Scientist: The target is a DUF3047 domain-containing protein from Rhodoferax.

Target sequence: ASPPANLRLSWRWRLDEGLKGTDLSTRKGDDSPLKVCVLFDMPLEKLGLIARNLLRLARAASDEKLPSATLCYVWDDKLSTETLLPNAYTDRVRLIVVTSGKAAALGQWVAQTRDVAADFRRAFGDESDSLPPVMAVLVGGDADNTGGDSLGYVDNLSFTP

Starting binder sequence: MKPPYMERKPNGELVPRSSSADGKNLALVYDFETGKLELYFYNPKTGFPKKVPEKDRKKYWRQ

The predicted pose of the binder on its target:
Amino acid sequence: ASPPANLRLSWRWRLDEGLKGTDLSTRKGDDSPLKVCVLFDMPLEKLGLIARNLLRLARAASDEKLPSATLCYVWDDKLSTETLLPNAYTDRVRLIVVTSGKAAALGQWVAQTRDVAADFRRAFGDESDSLPPVMAVLVGGDADNTGGDSLGYVDNLSFTP
Amino acid sequence: MKPPYMERKPNGELVPRSSSADGKNLALVYDFETGKLELYFYNPKTGFPKKVPEKDRKKYWRQ
């Protein structure tokens, strides 16, 4: 079924073992122990020419329907909540810090509810003023740049209009 | 360093345990078209998920 124009995404998460040495503004530190990402199929004509052509090639080489824009809600130790930044490797992924280690303790569940349309406009409004089709929601964590281990949990993931 | 894996607790909780041991990141992805929640590799440098082949799921899924 098609997502509604006003998609609310809700979940809760808990971080038991965090990462050390992260810095989302750099490639070397670009890890987040917990993330929830929304993958969009933004029309290719709204992408810059280089990004569009790279995506066409990647889609041609892949069995997967690859997103053209991804918004990730992240847990980060250092940055304040509501910090918005591009991913260190690609502007096709943009991040909003929604739980900060400054404010949230390990081992405790934190609930999040996001207005995805509003967050998309905030993150990608330079490219599109309307919410494109949502392809998928992704739950994960990264440790490939800092070399550490993390342990966290996400539950109660739900979509409400 | 432990290899990456995912597990589901008996109460339905999703457990993303991330590790850099083989350079792979795991994710659970809910696909709106199919309505399925499945295990994927995630490439943070591109933002592209790639489905873990069904034959390999047990390798990365514990519990």

The structures here are modeled, so every effect on binding is a prediction rather than a measurement.

The first design swaps the binder's serine 18 to asparagine. What does the serine touch, and what happens?

Colleague: Ser18 lies against target Gly141 and Asp142, hydrogen-bonds to the Gly141 backbone and pairs its own backbone with target Ser150. The design is predicted to bind better and becomes the baseline. Asn18 trades the Gly141 hydrogen bond for bonds to target Ser150 and the Pro33 backbone. Its longer amide, both a donor and an acceptor, probably bridges these partners more easily.

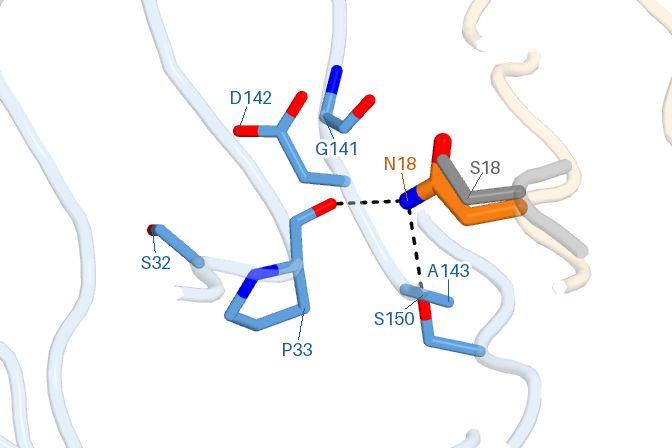
Binder serine 18 to asparagine, with the old side chain gray, the new one orange, and target residues including Pro33, Gly141 and Ser150 blue. Throughout, dashed lines are the polar contacts of just the one model drawn; only those that persist from model to model count as bonds in the text.

Scientist: What about glutamate 13 to glutamine with phenylalanine 32 to tryptophan?

Colleague: Binder Glu13 touches target Trp109 and the similarly charged Asp155. Phe32, in a binder loop, nestles among target Val134, Met135, Ala136, Val137 and Phe159. Predicted binding is about the same, so the baseline stays. Gln13 hydrogen-bonds to Asp155, while Trp32 reaches target Leu7 but leaves Ala136 and Val137. The swaps could each be neutral or could offset one another.

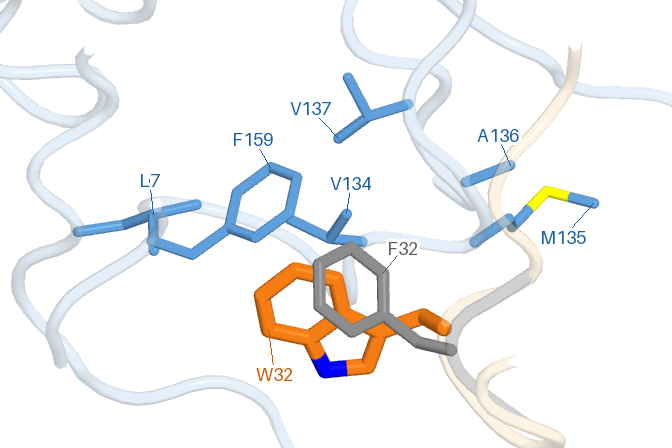
Binder phenylalanine 32 to tryptophan, among target Leu7, Val134, Met135 and Phe159.

Scientist: And arginine 17 to asparagine with serine 19 to tyrosine?

Colleague: On the binder's second strand, Arg17 forms a salt bridge with target Glu17 and touches Leu151, while Ser19 grazes target Ala143, Gly148 and Asp149. This pair is expected to hurt. Asn17 bonds to the target's Ser150 backbone and Tyr19 meets Ala143, but the salt bridge goes and other contacts along the strand loosen. Either swap could be responsible.

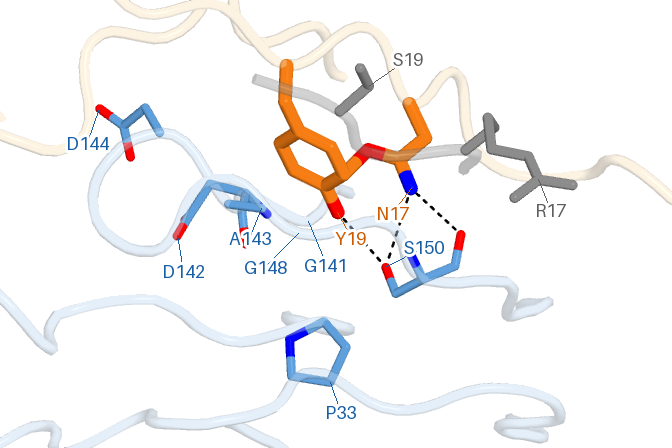
Binder arginine 17 to asparagine and serine 19 to tyrosine, near target Ala143, Gly148 and Ser150.

Scientist: How does phenylalanine 32 to serine fare alongside glycine 47 to aspartate?

Colleague: Phe32 occupies the hydrophobic patch around target Val134 and Phe159, and binder Gly47 only skims target Pro67, Thr70 and Val93. The design is predicted to bind far worse. Ser32 hydrogen-bonds to the target backbone but loses the ring's packing. Asp47 makes little contact, and nearby binder residues lose some of theirs. Uncovering the patch is a plausible cause, though the aspartate may contribute.

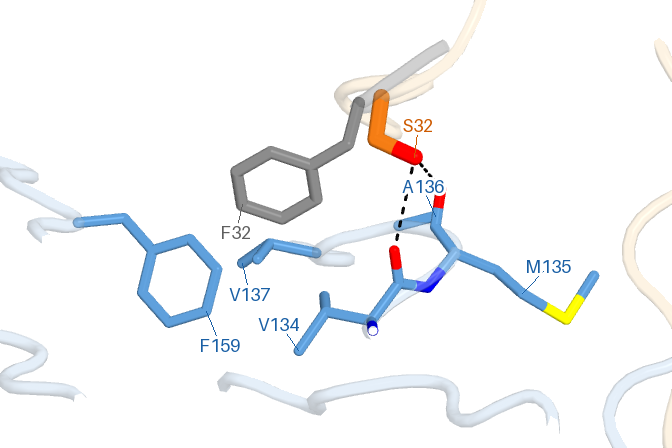
Binder phenylalanine 32 to serine, beside target Val134, Met135, Val137 and Phe159.

Scientist: What does glutamate 13 to lysine do?

Colleague: Glu13 rests against target Trp109, close to the negative Asp155. Reversing its charge is expected to hurt. Lys13 keeps both contacts but sits near the target's positive Arg12, so it may just exchange one repulsion for another. Farther away, binder Ser20 and Asn25 lose hydrogen bonds to the target.

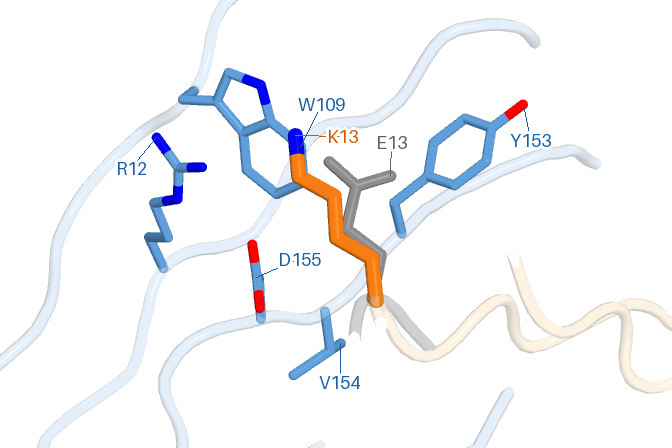
Binder glutamate 13 to lysine, with target Arg12, Trp109 and Asp155.

Scientist: And phenylalanine 48 to arginine?

Colleague: Phe48, on the binder's fifth strand, leans on target Leu55, Ala58 and Leu66. The prediction is essentially unchanged, and the baseline keeps phenylalanine. Arg48 retains only the Leu66 contact, perhaps through the nonpolar stem of its side chain. The contacts don't explain why losing the others costs so little.

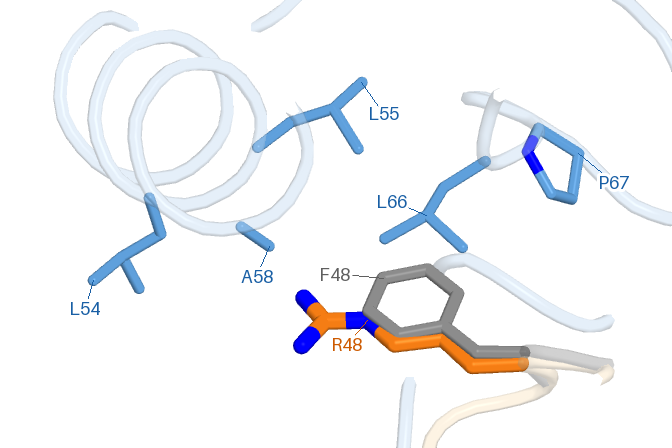
Binder phenylalanine 48 to arginine, facing target Leu55, Ala58 and Leu66.

Scientist: Suppose the swaps are asparagine 18 to serine and asparagine 43 to aspartate.

Colleague: Binder Asn18 bonds to target Pro33 and Ser150, whereas Asn43, on the fourth strand, has no lasting target contact. The design is predicted to bind worse. Ser18 bonds to target Gly141 and Ser150 but loses Pro33 and the packing against Gly141 and Asp142. That agrees with the first design's preference for asparagine, although an effect from Asp43 can't be excluded.

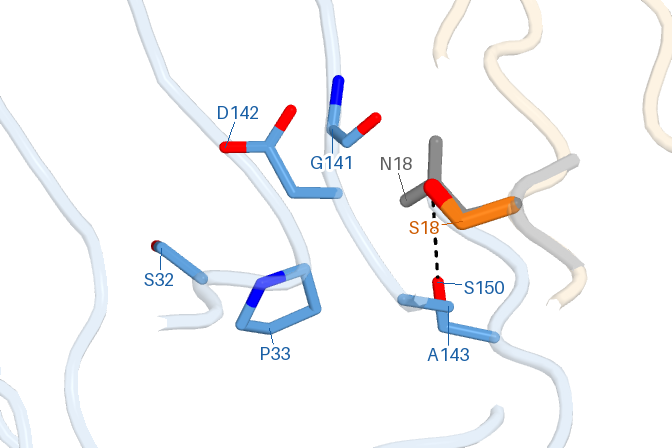
Binder asparagine 18 to serine, near target Pro33, Gly141, Asp142 and Ser150.

Scientist: What comes of asparagine 25 to arginine with phenylalanine 32 to lysine?

Colleague: Asn25, on the binder's third strand, hydrogen-bonds to target Asp144, and Phe32 covers the hydrophobic patch. These swaps are expected to hurt badly. Arg25 gains a salt bridge with Asp144, but Lys32 loses the packing and the backbone bond to target Met135. Neither swap is isolated, yet a large predicted loss again accompanies a polar residue at 32, suggesting that this position needs a nonpolar one.

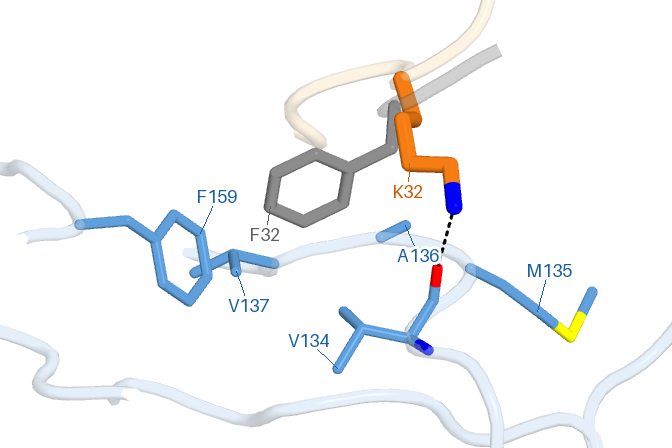
Binder phenylalanine 32 to lysine, with target Val134, Met135 and Phe159.

Scientist: How about tyrosine 30 to lysine?

Colleague: Tyr30, also on the third strand, pairs backbone to backbone with target Val137. This design is predicted to bind better, so Lys30 joins Asn18 in the baseline. Lysine keeps the same backbone bond and adds no contact, while binder Phe32 loses its touch on Val137. The contacts leave this gain unexplained.

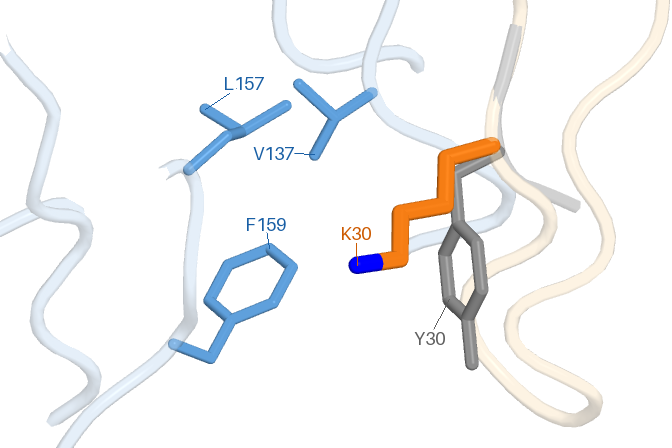
Binder tyrosine 30 to lysine, beside target Val137, Leu157 and Phe159.

Scientist: What happens with proline 16 to isoleucine and phenylalanine 32 to leucine?

Colleague: Binder Pro16 touches target Leu34, Gly140 and Gly152, with a backbone bond to Gly152. Phe32 now contacts target Pro3, Val134, Met135 and Phe159. The pair is expected to help, and both swaps enter the baseline. Ile16 keeps Gly140 and the backbone bond, while Leu32 trades Pro3 for target Ala136. Isoleucine generally suits a strand better than proline, and leucine may fit the patch more neatly, but the credit can't be divided.

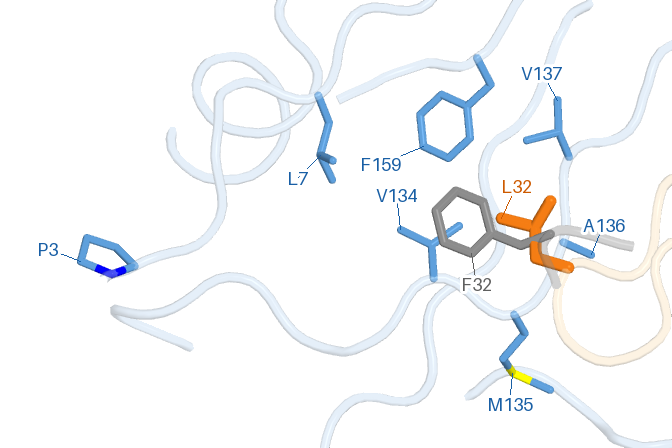
Binder phenylalanine 32 to leucine, among target Pro3, Val134, Met135, Ala136 and Phe159.

Scientist: And arginine 17 to lysine with lysine 30 to asparagine?

Colleague: In this baseline, Arg17 forms salt bridges with target Glu17 and Asp149, and Lys30 bonds to the target's Val137 backbone. Binding is predicted to stay about level, so neither swap is kept. Lys17 preserves the salt bridges and Asn30 the backbone bond, which probably makes them adequate substitutes.

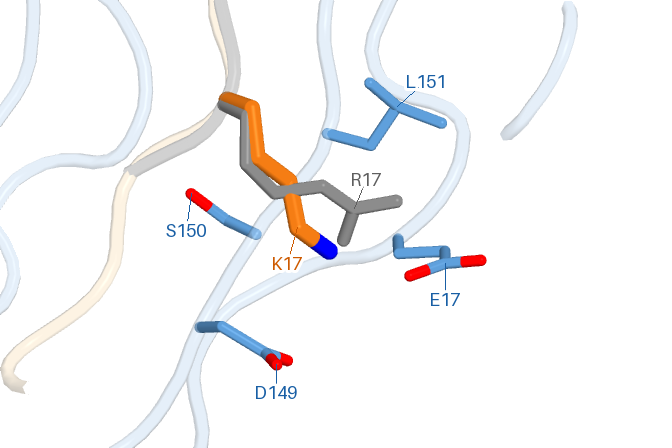
Binder arginine 17 to lysine, with target Glu17, Asp149 and Leu151.

Scientist: What about lysine 50 to histidine?

Colleague: Lys50, on the binder's fifth strand, lies against target Glu64. The swap is expected to make little difference. His50 only brushes that glutamate, suggesting that the original contact contributes little.

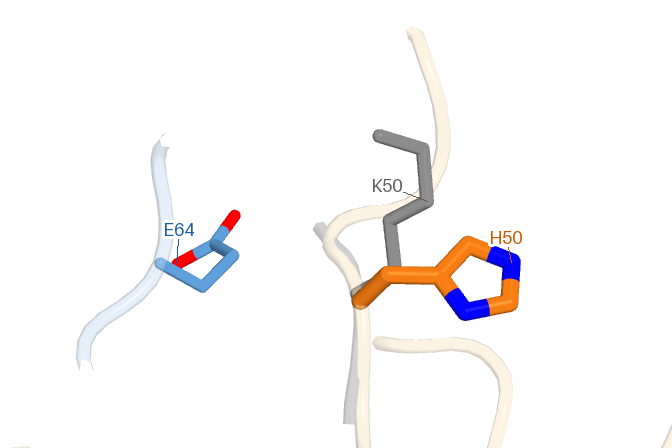
Binder lysine 50 to histidine, next to target Glu64.

Scientist: How does glutamate 33 to tyrosine turn out?

Colleague: Glu33, in a binder loop, makes a salt bridge with target Lys65. Predicted binding hardly moves. Tyr33 settles against target Met135 instead, so nonpolar contact may compensate for the lost charge pair.

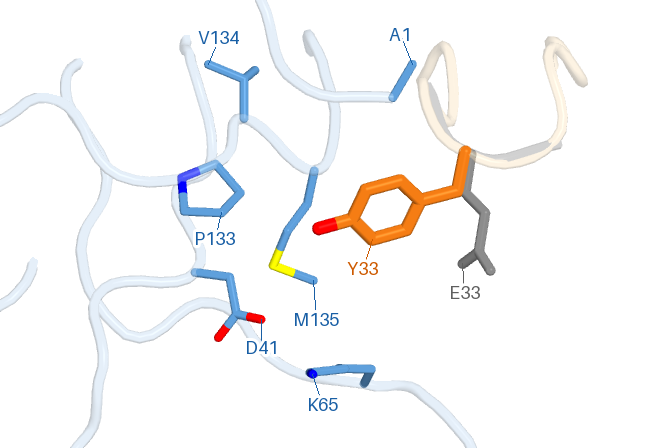
Binder glutamate 33 to tyrosine, near target Lys65 and Met135.

Scientist: And methionine 1 to phenylalanine with lysine 30 to histidine?

Colleague: Met1, at the binder's tip, grazes target Gly147 and Gly148, while Lys30 pairs with target Val137. The design is predicted to bind much like the baseline. Phe1 finds no stable partner, and His30 keeps the backbone bond. That bond needs no particular side chain, which may be why several residues serve here, though it doesn't explain tyrosine's poorer showing.

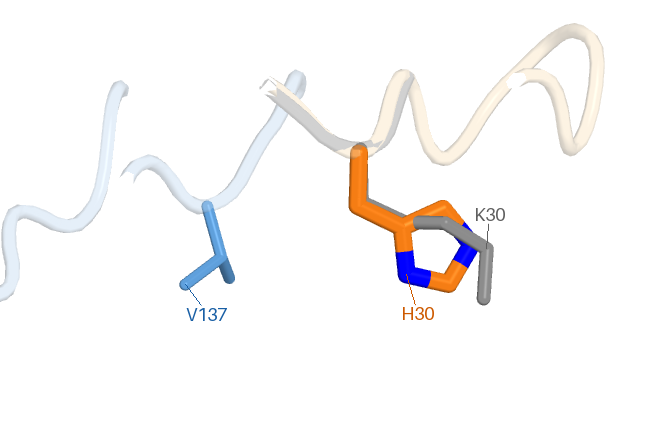
Binder lysine 30 to histidine, beside target Val137.

Scientist: What does valine 29 to isoleucine change?

Colleague: Val29, on the binder's third strand, rests on target Leu138. The swap is expected neither to help nor to hurt. Ile29 touches the same leucine, and its extra carbon apparently adds little to an existing hydrophobic contact.

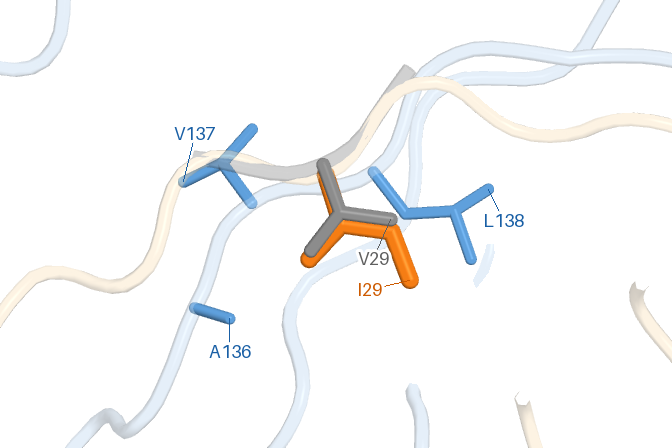
Binder valine 29 to isoleucine, with target Ala136, Val137 and Leu138.

Scientist: And glutamate 13 to asparagine?

Colleague: Glu13 still sits against target Trp109 and Asp155. No real change in binding is predicted. Asn13 keeps Trp109 and sheds both the repulsion and the contact with Asp155. Those effects may cancel, or the repulsion may be mild to begin with, given the target's nearby Arg12.

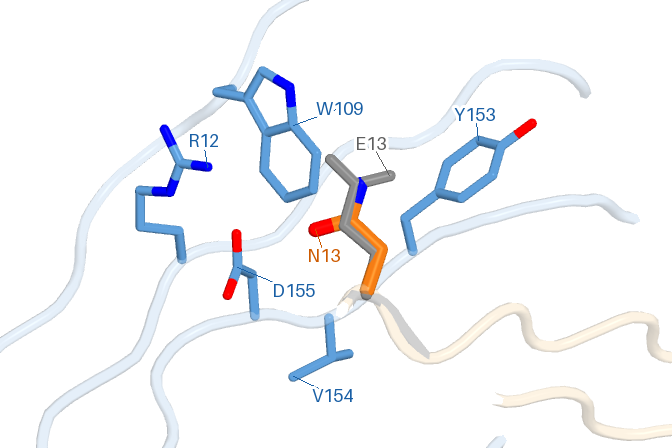
Binder glutamate 13 to asparagine, near target Arg12, Trp109 and Asp155.

Scientist: What about arginine 17 to asparagine by itself?

Colleague: Arg17 pairs with target Glu17 and Asp149 and lies along Leu151. The design is predicted to bind about equally well. Asn17 loses the salt bridges, but binder Ser19 and Asn25 gain hydrogen bonds to target Asp149 and Ala143 respectively, possibly compensating. This casts suspicion on Tyr19 in the earlier pair, although the baseline has since changed.

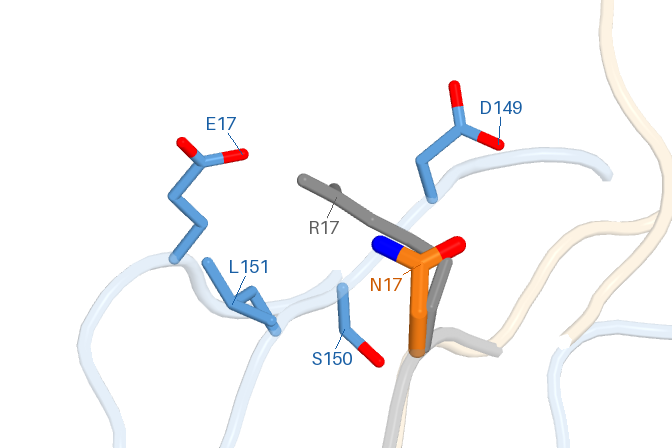
Binder arginine 17 to asparagine, with target Glu17, Asp149, Ser150 and Leu151.

Scientist: How do isoleucine 16 to valine and tyrosine 40 to lysine fare?

Colleague: Binder Ile16 touches target Gly140, and Tyr40, on the fourth strand, scarcely reaches target Glu64. Expected binding is similar, and the baseline stands. Val16 keeps the backbone pairing and contacts target Leu34 instead. Lys40 forms a salt bridge with Glu64 as binder Lys51 loses its packing there, so the design may simply exchange comparable contacts.

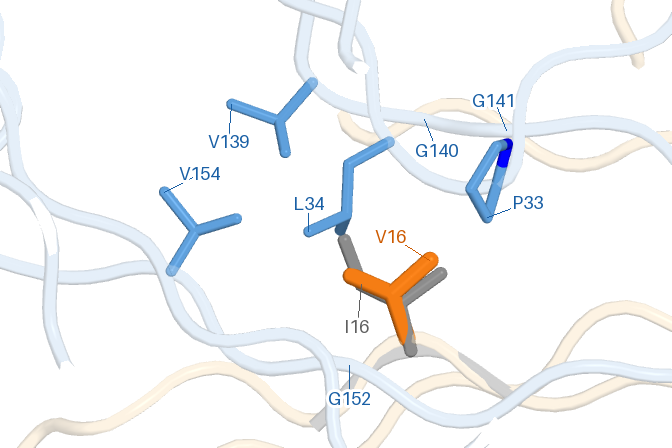
Binder isoleucine 16 to valine, among target Leu34, Gly140 and Gly152.

Scientist: And serine 19 to isoleucine with phenylalanine 48 to leucine?

Colleague: Binder Ser19 lightly contacts target Ala143, Gly148 and Asp149, while Phe48 spans target Leu55, Ala58, Leu66 and Pro67. The design is predicted to bind worse. Ile19 presses against Asp149, which loses its salt bridge to binder Arg17, and Leu48 no longer reaches Leu55 or Ala58. Since arginine at 48 loses those same contacts without a predicted penalty, bulk at 19 is the likelier cause, though it is never tested alone.

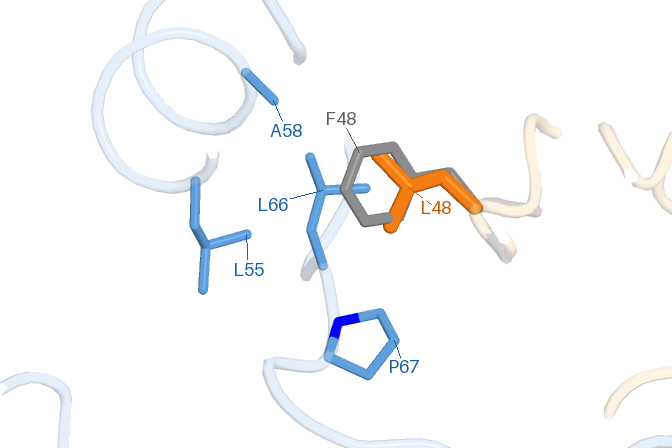
Binder phenylalanine 48 to leucine, facing target Leu55, Ala58, Leu66 and Pro67.

Scientist: Which design comes out best overall?

Colleague: The one carrying serine 18 to asparagine, tyrosine 30 to lysine, proline 16 to isoleucine and phenylalanine 32 to leucine. It is predicted to bind far better than the starting binder, and its interface is modeled with confidence.

Final sequence: MKPPYMERKPNGELVIRNSSADGKNLALVKDLETGKLELYFYNPKTGFPKKVPEKDRKKYWRQ

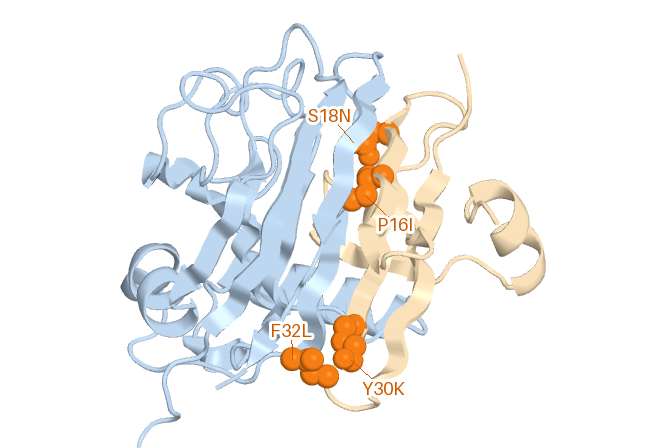
The whole final complex, with the target pale blue, the binder pale orange and the side chains that differ from the start as orange spheres.

Scientist: So what does this target want from a binder?

Colleague: The predictions favor a binder that pairs its backbone with the target's strands. Binder positions 14, 16 and 18 bond to target Val154, Gly152 and Ser150, while positions 28, 30 and 32 bond to target Val139, Val137 and Met135.

On that framework, they favor asparagine at 18 for its hydrogen bonds and a sizeable hydrophobic residue at 32 for the patch around target Val134 and Phe159. Leucine there does well in combination with a branched isoleucine or valine at 16. At 30, lysine is preferred to tyrosine, and asparagine or histidine appears acceptable. Valine or isoleucine at 29 covers target Leu138.

They argue against lysine at 13 and, on the evidence of paired swaps, against polar residues at 32 and bulky ones at 19. Binder positions 17, 33 and 50 are more forgiving, and gaining or losing a salt bridge is by itself a poor guide to predicted binding.